Fitting two helices to an archaeal glutaredoxin domain

A protein surface that mixes hydrocarbon side chains with charges and exposed backbone poses a double problem: a partner must cover the nonpolar parts while accommodating the polar groups beside them. The site studied here, a stretch of helix and neighboring loops on an archaeal glutaredoxin domain-containing protein, was of this kind. All structures were computed, and every outcome reflects a prediction rather than a measured affinity.

The target sequence was: MIEIYGKSNCGYCDKSVNLAKKYKLKYEYKDATDLDTYSELLEKIGTVPTVPQIFWNGNHIGGYESFVTEIENTREYGQDGF

The starting binder, an 80-residue miniprotein, was: SALERLLRKIWVEIYRIRDAVAAGDERGAQEAGERLKPLLARLDHESIARLFQSVKRDSSISDPARRFTLQLISDAAFAN

The two are predicted to dock like this:
């Protein structure tokens, strides 16, 4: 389960959603400009310097580039299976 | 400091929102909100986060005024 905290007019937010779709990962997109969502995100990470902010199975992995790296690591390991 | 002066201007508008909402003055609340937006845009992300939490905790602000103000702050968090 991938959680993507983003906003409108955010290229890396769109790229992150498209990346989740490309690899058929179950994801939820949350609008970080919504006051309740921003409050939730502050509780999780203390400050929100940028969007997107991405969580994989509840673990904070960072932004788009971190998401790319995590997918690559997971796919390499999972593809080998061994 | 310049940050202290900015935060004082911000809190003036926040308390104007509070007082306008308490008086049923929707136009006054909206006008104070419009003055608040450019001030919030000058804050860095850490100051935005601290301000957000301070407004959440301020017992003098009614729930409607608080939610209106918090939405403006969260909008500003990603303006840059």
């Amino acid at each position: 389960m991938i959680e993507i905290y983003g906003k409108s007019n955010c290229g890396y937010c769109d790229k992150s959603v498209n990346l989740a779709k490309k690899y058929k990962l179950k994801y939820e997109y949350k609008d970080a400009t919504d006051l309740d969502t921003y409050s939730e995100l502050l509780e999780k990470i203390g400050t929100v310097p940028t969007v997107p902010q991405i969580f994989w199975n509840g673990n904070h992995i960072g932004g788009y580039e971190s998401f790319v790296t995590e997918i690559e690591n997971t796919r390499e390991y999972g593809q080998d299976g061994f | 400091s310049a940050l202290e002066r900015l935060l004082r201007k911000i809190w003036v508008e926040i308390y104007r929102i509070r007082d306008a909402v308490a008086a049923g003055d929707e136009r006054g609340a909206q006008e104070a909100g419009e003055r608040l937006k450019p001030l919030l845009a000058r804050l860095d992300h850490e100051s935005i986060a601290r301000l957000f939490q301070s407004v959440k905790r301020d017992s003098s602000i009614s729930d409607p005024a608080r939610r209106f103000t918090l939405q403006l702050i969260s909008d500003a968090a990603f303006a840059n």

The binder presented its third helix, bearing His45, Ala49, Phe52 and Lys56, and its fourth, bearing Arg67, Leu70, Gln71, Ser74, Ala77 and Phe78. Each step made replacements in the best binder so far, the incumbent, and was judged against it.

Isoleucine in place of His45 appeared, in the prediction, to impair binding severely. The histidine, on the third helix, had rested on the target's Pro49. Although isoleucine might seem a natural partner for a proline ring, the variant found no reliable placement, leaving the cause unclear. The starting design remained the incumbent.

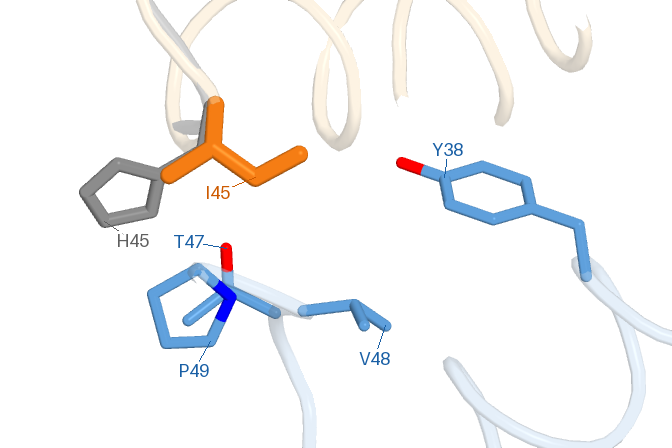
Isoleucine (orange) in place of His45 (gray), overlaid on the earlier pose, with the target's Tyr38, Thr47, Val48 and Pro49 (blue). Here and below, any dashes link polar atoms that lie close in one sampled model; the description keeps to bonds found in a majority of the models.

With alanine in place of Ser74, predicted binding went up. The serine, on the fourth helix, had hydrogen-bonded to the backbone of the target's Thr33 and touched Tyr38. Alanine gave up that bond but lay against both Leu35 and Tyr38, suggesting that a small nonpolar group suited this spot better than a hydroxyl. This variant became the incumbent.

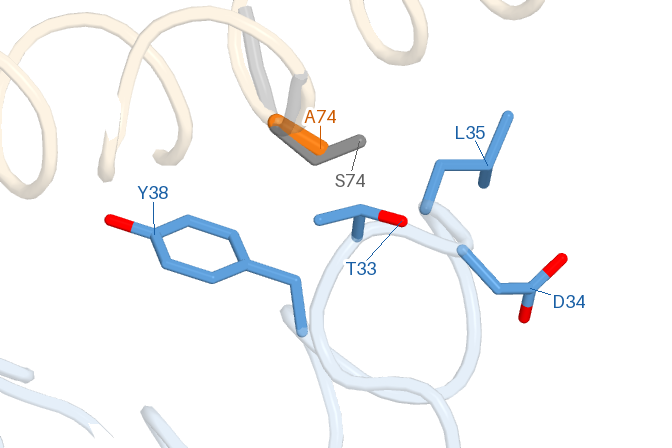
Alanine in place of Ser74, with the target's Thr33, Asp34, Leu35 and Tyr38.

Given alanine in place of Ile48, glutamate in place of Asp75 and valine in place of Phe78, the modelled hold tightened. Positions 48 and 75 only grazed the target, before and after. Valine kept the phenylalanine's contacts with the target's Lys7, Ala32, Thr33, Tyr38 and Val51, lost Val48, and added a hydrogen bond from its own backbone to Lys7. The binder's Ala49 reached Leu42, while its Ala74 left Leu35. The smaller side chain may have let the helices settle differently, but no replacement could be credited alone. All three were carried forward.

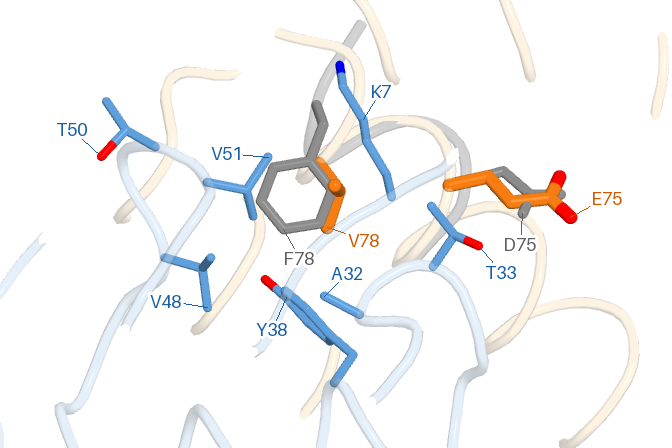
Valine in place of Phe78 and glutamate in place of Asp75, with the target's Lys7, Ala32, Thr33, Tyr38 and Val51.

Tyrosine in place of His45, histidine in place of Gln53 and glutamate in place of Ala74 were together expected to weaken the complex greatly. In the incumbent, His45 hydrogen-bonded along the target's loop from Thr47 to Pro49, Gln53 was peripheral, and Ala74 lay against Tyr38. No dependable complex emerged. A large charged group at 74 was one plausible cause, and the set was discarded.

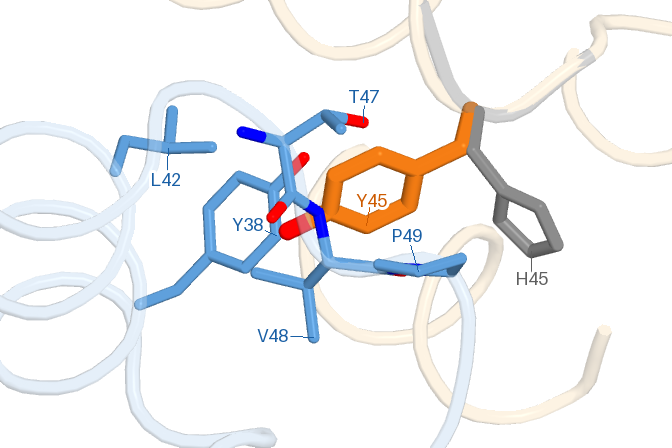
Tyrosine in place of His45, overlaid on the earlier pose, with the target's Tyr38, Leu42, Thr47, Val48 and Pro49.

Proline in place of Ala79 appeared to have no real effect on predicted binding. The alanine, near the binder's end, had brushed the target's Lys7. Proline met Pro49 and Thr50, and the binder's Asn80 gained a hydrogen bond to Lys7, but these additions brought no evident benefit. Alanine stayed.

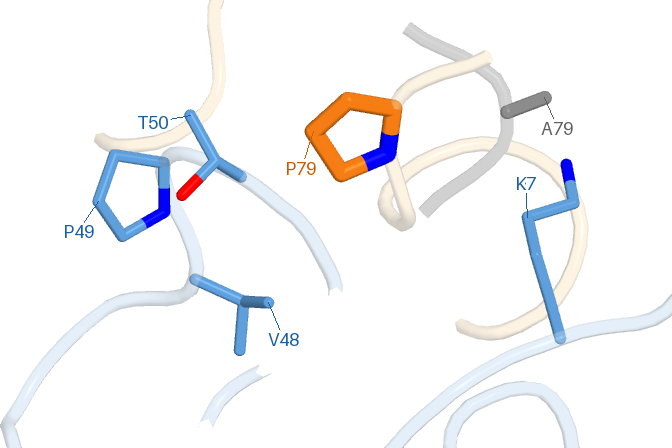
Proline in place of Ala79, with the target's Lys7, Val48, Pro49 and Thr50.

With threonine in place of Glu46, glutamine in place of Lys56 and leucine in place of Arg67, computed binding fell steeply. Glu46 had been marginal, but Lys56 had hydrogen-bonded to the target's Ser39, and Arg67 had covered Leu35 while forming a salt bridge with Asp36. The binder now sat differently, with Gln56 on Thr33 and Leu67 faintly touching Tyr38 and Pro49. The two basic residues may have helped fix its orientation. The incumbent stood.

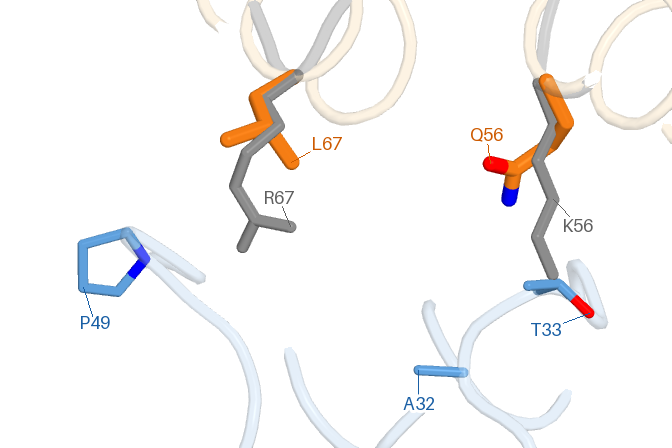
Leucine in place of Arg67 and glutamine in place of Lys56, the old binder overlaid on the new pose, with the target's Ala32, Thr33 and Pro49.

With alanine in place of His45, the modelled grip held about steady. The histidine's hydrogen bonds to the backbone of the target's Val48 and Pro49 disappeared, but alanine still touched Pro49 and kept the bond from its own backbone to Thr47. The binder's Ala79 also gained a backbone bond to Lys7. The imidazole ring thus seemed dispensable, though histidine was retained.

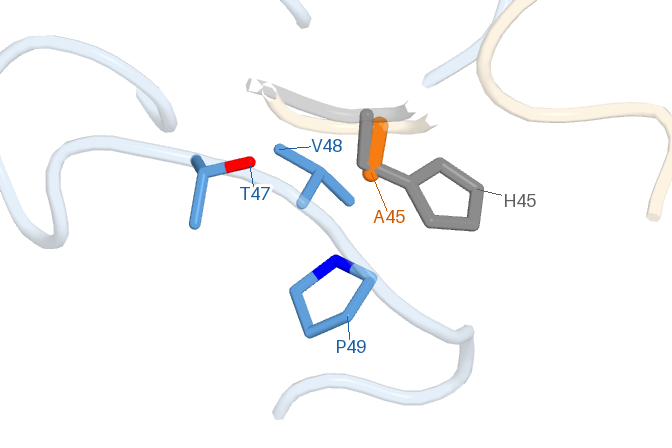
Alanine in place of His45, with the target's Thr47, Val48 and Pro49.

Tyrosine in place of Phe52, valine in place of Leu70 and proline in place of Val78 were expected to weaken the complex drastically. Phe52 had spanned the target's Leu35, Tyr38, Ser39 and Leu42, Leu70 had covered Leu35, and Val78 had lain among the loops. The variant could not be placed with confidence and was dropped. A buried hydroxyl, a shortened side chain or a helix distorted by proline could each have been responsible.

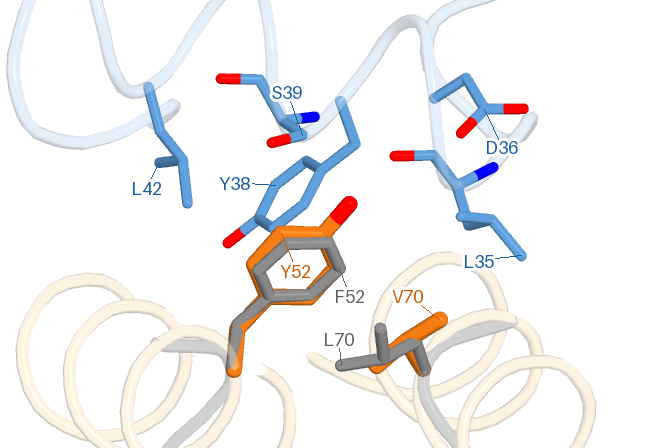
Tyrosine in place of Phe52 and valine in place of Leu70, overlaid on the earlier pose, with the target's Leu35, Asp36, Tyr38, Ser39 and Leu42.

Tryptophan in place of Gln71 appeared to impair computed binding severely. Glutamine had lain on the target's Leu35 and hydrogen-bonded to the backbone of both Thr33 and Leu35. The indole made only glancing contact, and the binder also lost the Arg67 salt bridge and the Val78 bond to Lys7. A bulky ring evidently could not stand in for the slender amide, which was kept.

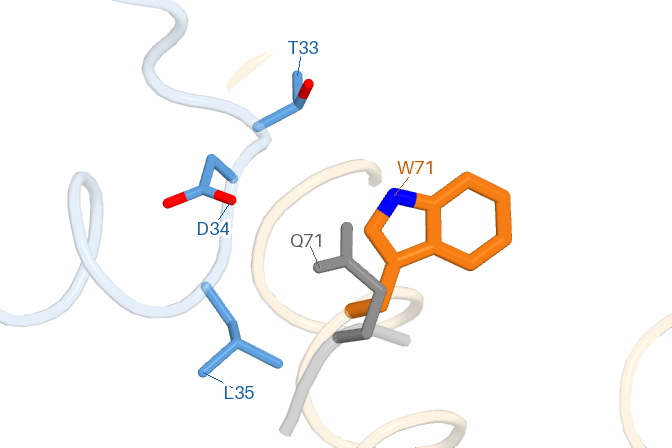
Tryptophan in place of Gln71, with the target's Thr33, Asp34 and Leu35.

With threonine in place of His45, predicted binding stayed about where it was. Threonine preserved the backbone bond to the target's Thr47 and the packing on Val48 and Pro49, without histidine's other hydrogen bonds. Since threonine, like isoleucine, branches near the backbone, branching alone could not explain the isoleucine result, which also came from an earlier design. The incumbent was unchanged.

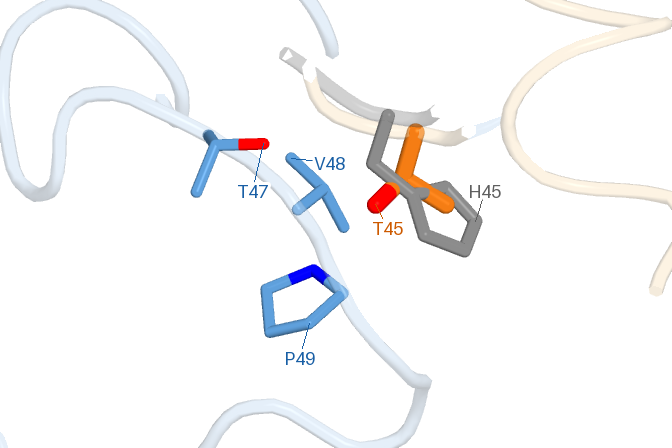
Threonine in place of His45, with the target's Thr47, Val48 and Pro49.

Given tyrosine in place of Ala77, the modelled hold loosened. Tyrosine touched the target's Tyr38, as alanine had, and added a hydrogen bond to the backbone of Val48. The binder's Glu75 and Ala79 gained contacts too, but its Val78 came away from Val51. The larger ring may have disturbed its neighbor's seating, and it was not adopted.

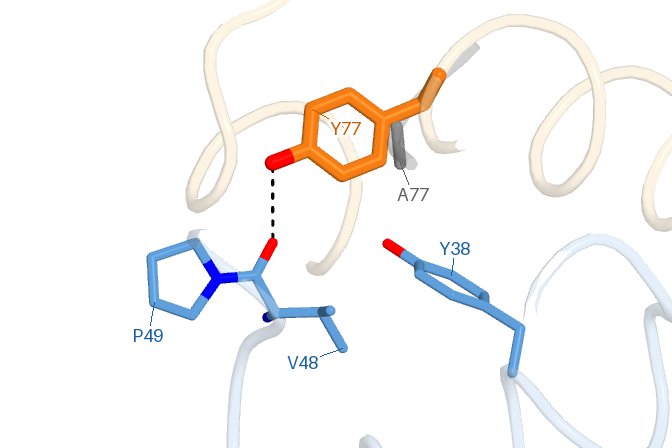
Tyrosine in place of Ala77, with the target's Tyr38, Val48 and Pro49.

Leucine in place of Glu75 was expected to leave the complex essentially unchanged. Leucine settled against the target's Thr33, which glutamate had only skimmed, but contact at this edge seemed to count for little. Glutamate remained.

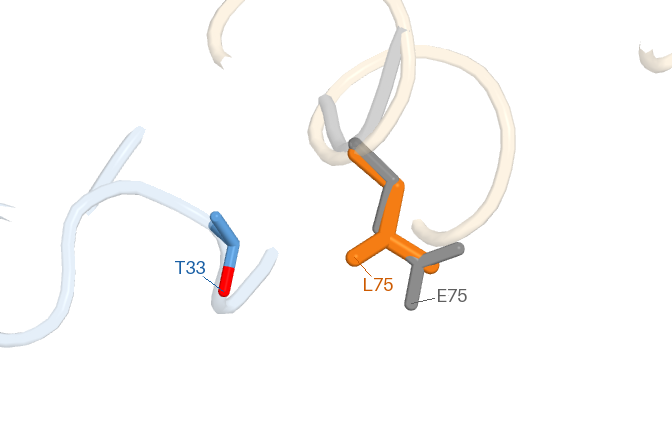
Leucine in place of Glu75, with the target's Thr33.

Methionine in place of Leu70, lysine in place of Ala74 and aspartate in place of Glu75 appeared to impair predicted binding greatly. Lysine stretched across the target's Thr33, Asp34, Leu35 and Tyr38, hydrogen-bonding to the Thr33 backbone, and the binder's Lys56 paired with Glu43. However, methionine scarcely reached Leu35, aspartate made no lasting contact, and Gln71 lost both hydrogen bonds and its packing. Lysine may have displaced the glutamine, though its role was not isolated. None was kept.

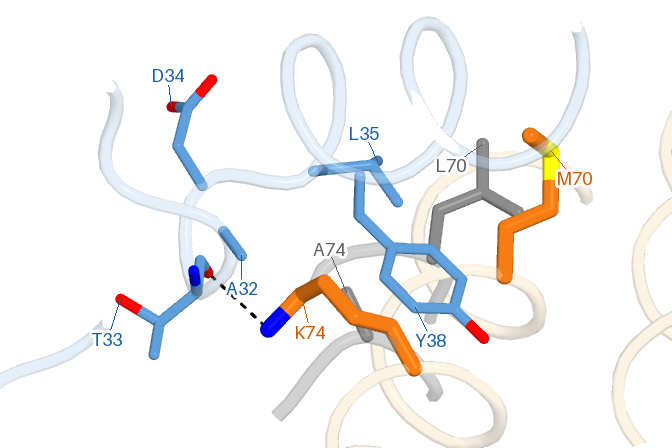
Lysine in place of Ala74 and methionine in place of Leu70, with the target's Ala32, Thr33, Asp34, Leu35 and Tyr38.

With valine in place of Ala74, computed binding dropped sharply. Valine touched the target's Thr33 and Leu35 as well as Tyr38, but the binder's Phe52 and Arg67 both left Leu35, and the salt bridge to Asp36 broke. Two extra methyl groups probably wedged the surfaces apart, so alanine stayed.

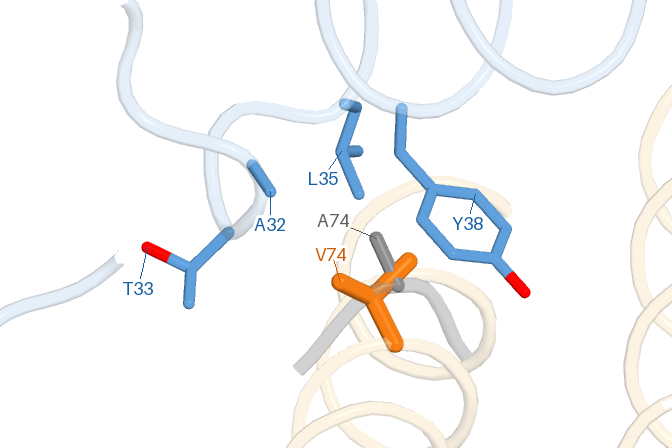
Valine in place of Ala74, with the target's Ala32, Thr33, Leu35 and Tyr38.

Given tryptophan in place of Leu70, the modelled hold loosened greatly. The indole still lay on the target's Leu35, but the binder's Phe52 lost that residue and its Lys56 lost the bond to Ser39. Extra bulk on the fourth helix apparently pushed the third out of position. Leucine was retained.

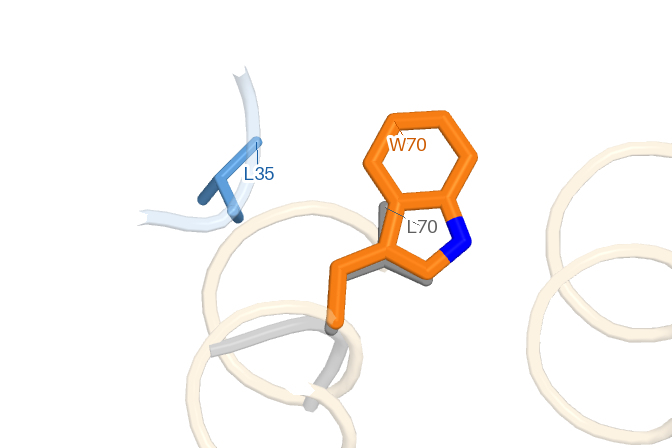
Tryptophan in place of Leu70, with the target's Leu35.

Glutamate in place of Gln71 was expected to weaken the complex. It kept the packing and backbone bond at the target's Leu35, but lost the bond to Thr33 and brought a negative charge near Asp34. A carboxylate cannot donate a hydrogen bond as an amide does, and repulsion probably added to the cost. Glutamine stayed.

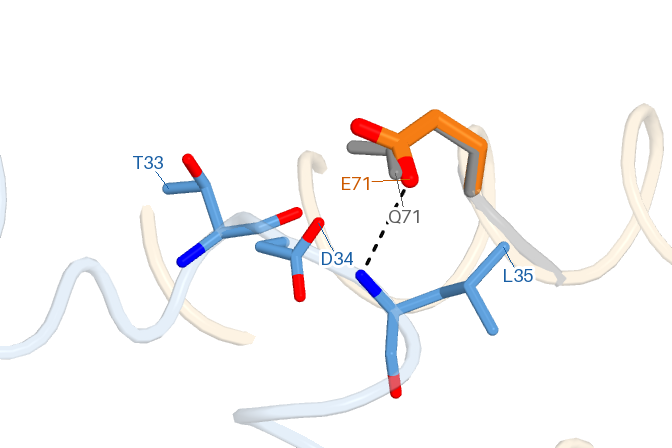
Glutamate in place of Gln71, with the target's Thr33, Asp34 and Leu35.

The best design overall carried Ala48, Ala74, Glu75 and Val78. It was predicted to bind far better than the starting design, through a confidently modelled interface.

Its sequence was: SALERLLRKIWVEIYRIRDAVAAGDERGAQEAGERLKPLLARLDHESAARLFQSVKRDSSISDPARRFTLQLIAEAAVAN

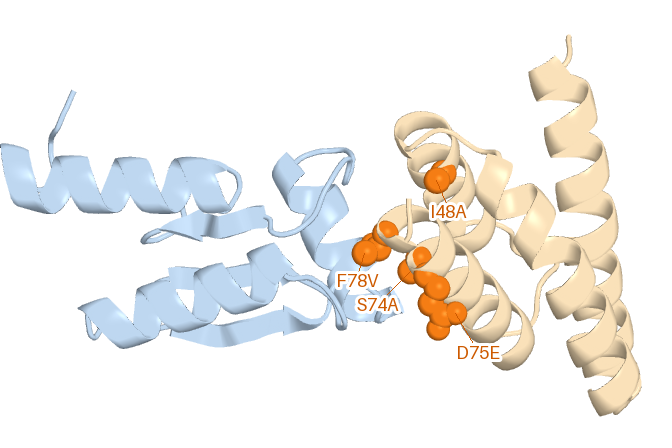
The final complex, with the target pale blue, the binder pale orange and side chains differing from the start as orange spheres.

The predictions favored close, uncrowded packing around the target's Leu35 and Tyr38. The binder supplied this with an aromatic ring at 52, leucine at 70, alanines at 74 and 77, and a valine at 78 that also reached Lys7 and Val51. Among polar groups, the models preferred a neutral amide at 71 for the backbone of the target's Thr33 and Leu35. Lys56 and Arg67, facing the target's Ser39 and Asp36, seemed worth keeping, though they were tested only in combination. Positions 75 and 79 allowed some latitude, and 45 accepted histidine, alanine or threonine. The choices to avoid were isoleucine at 45, bulky rings at 70, 71 or 77, anything larger than alanine at 74, and a negative charge beside the target's Asp34. New contacts were seldom predicted to help when they displaced established ones.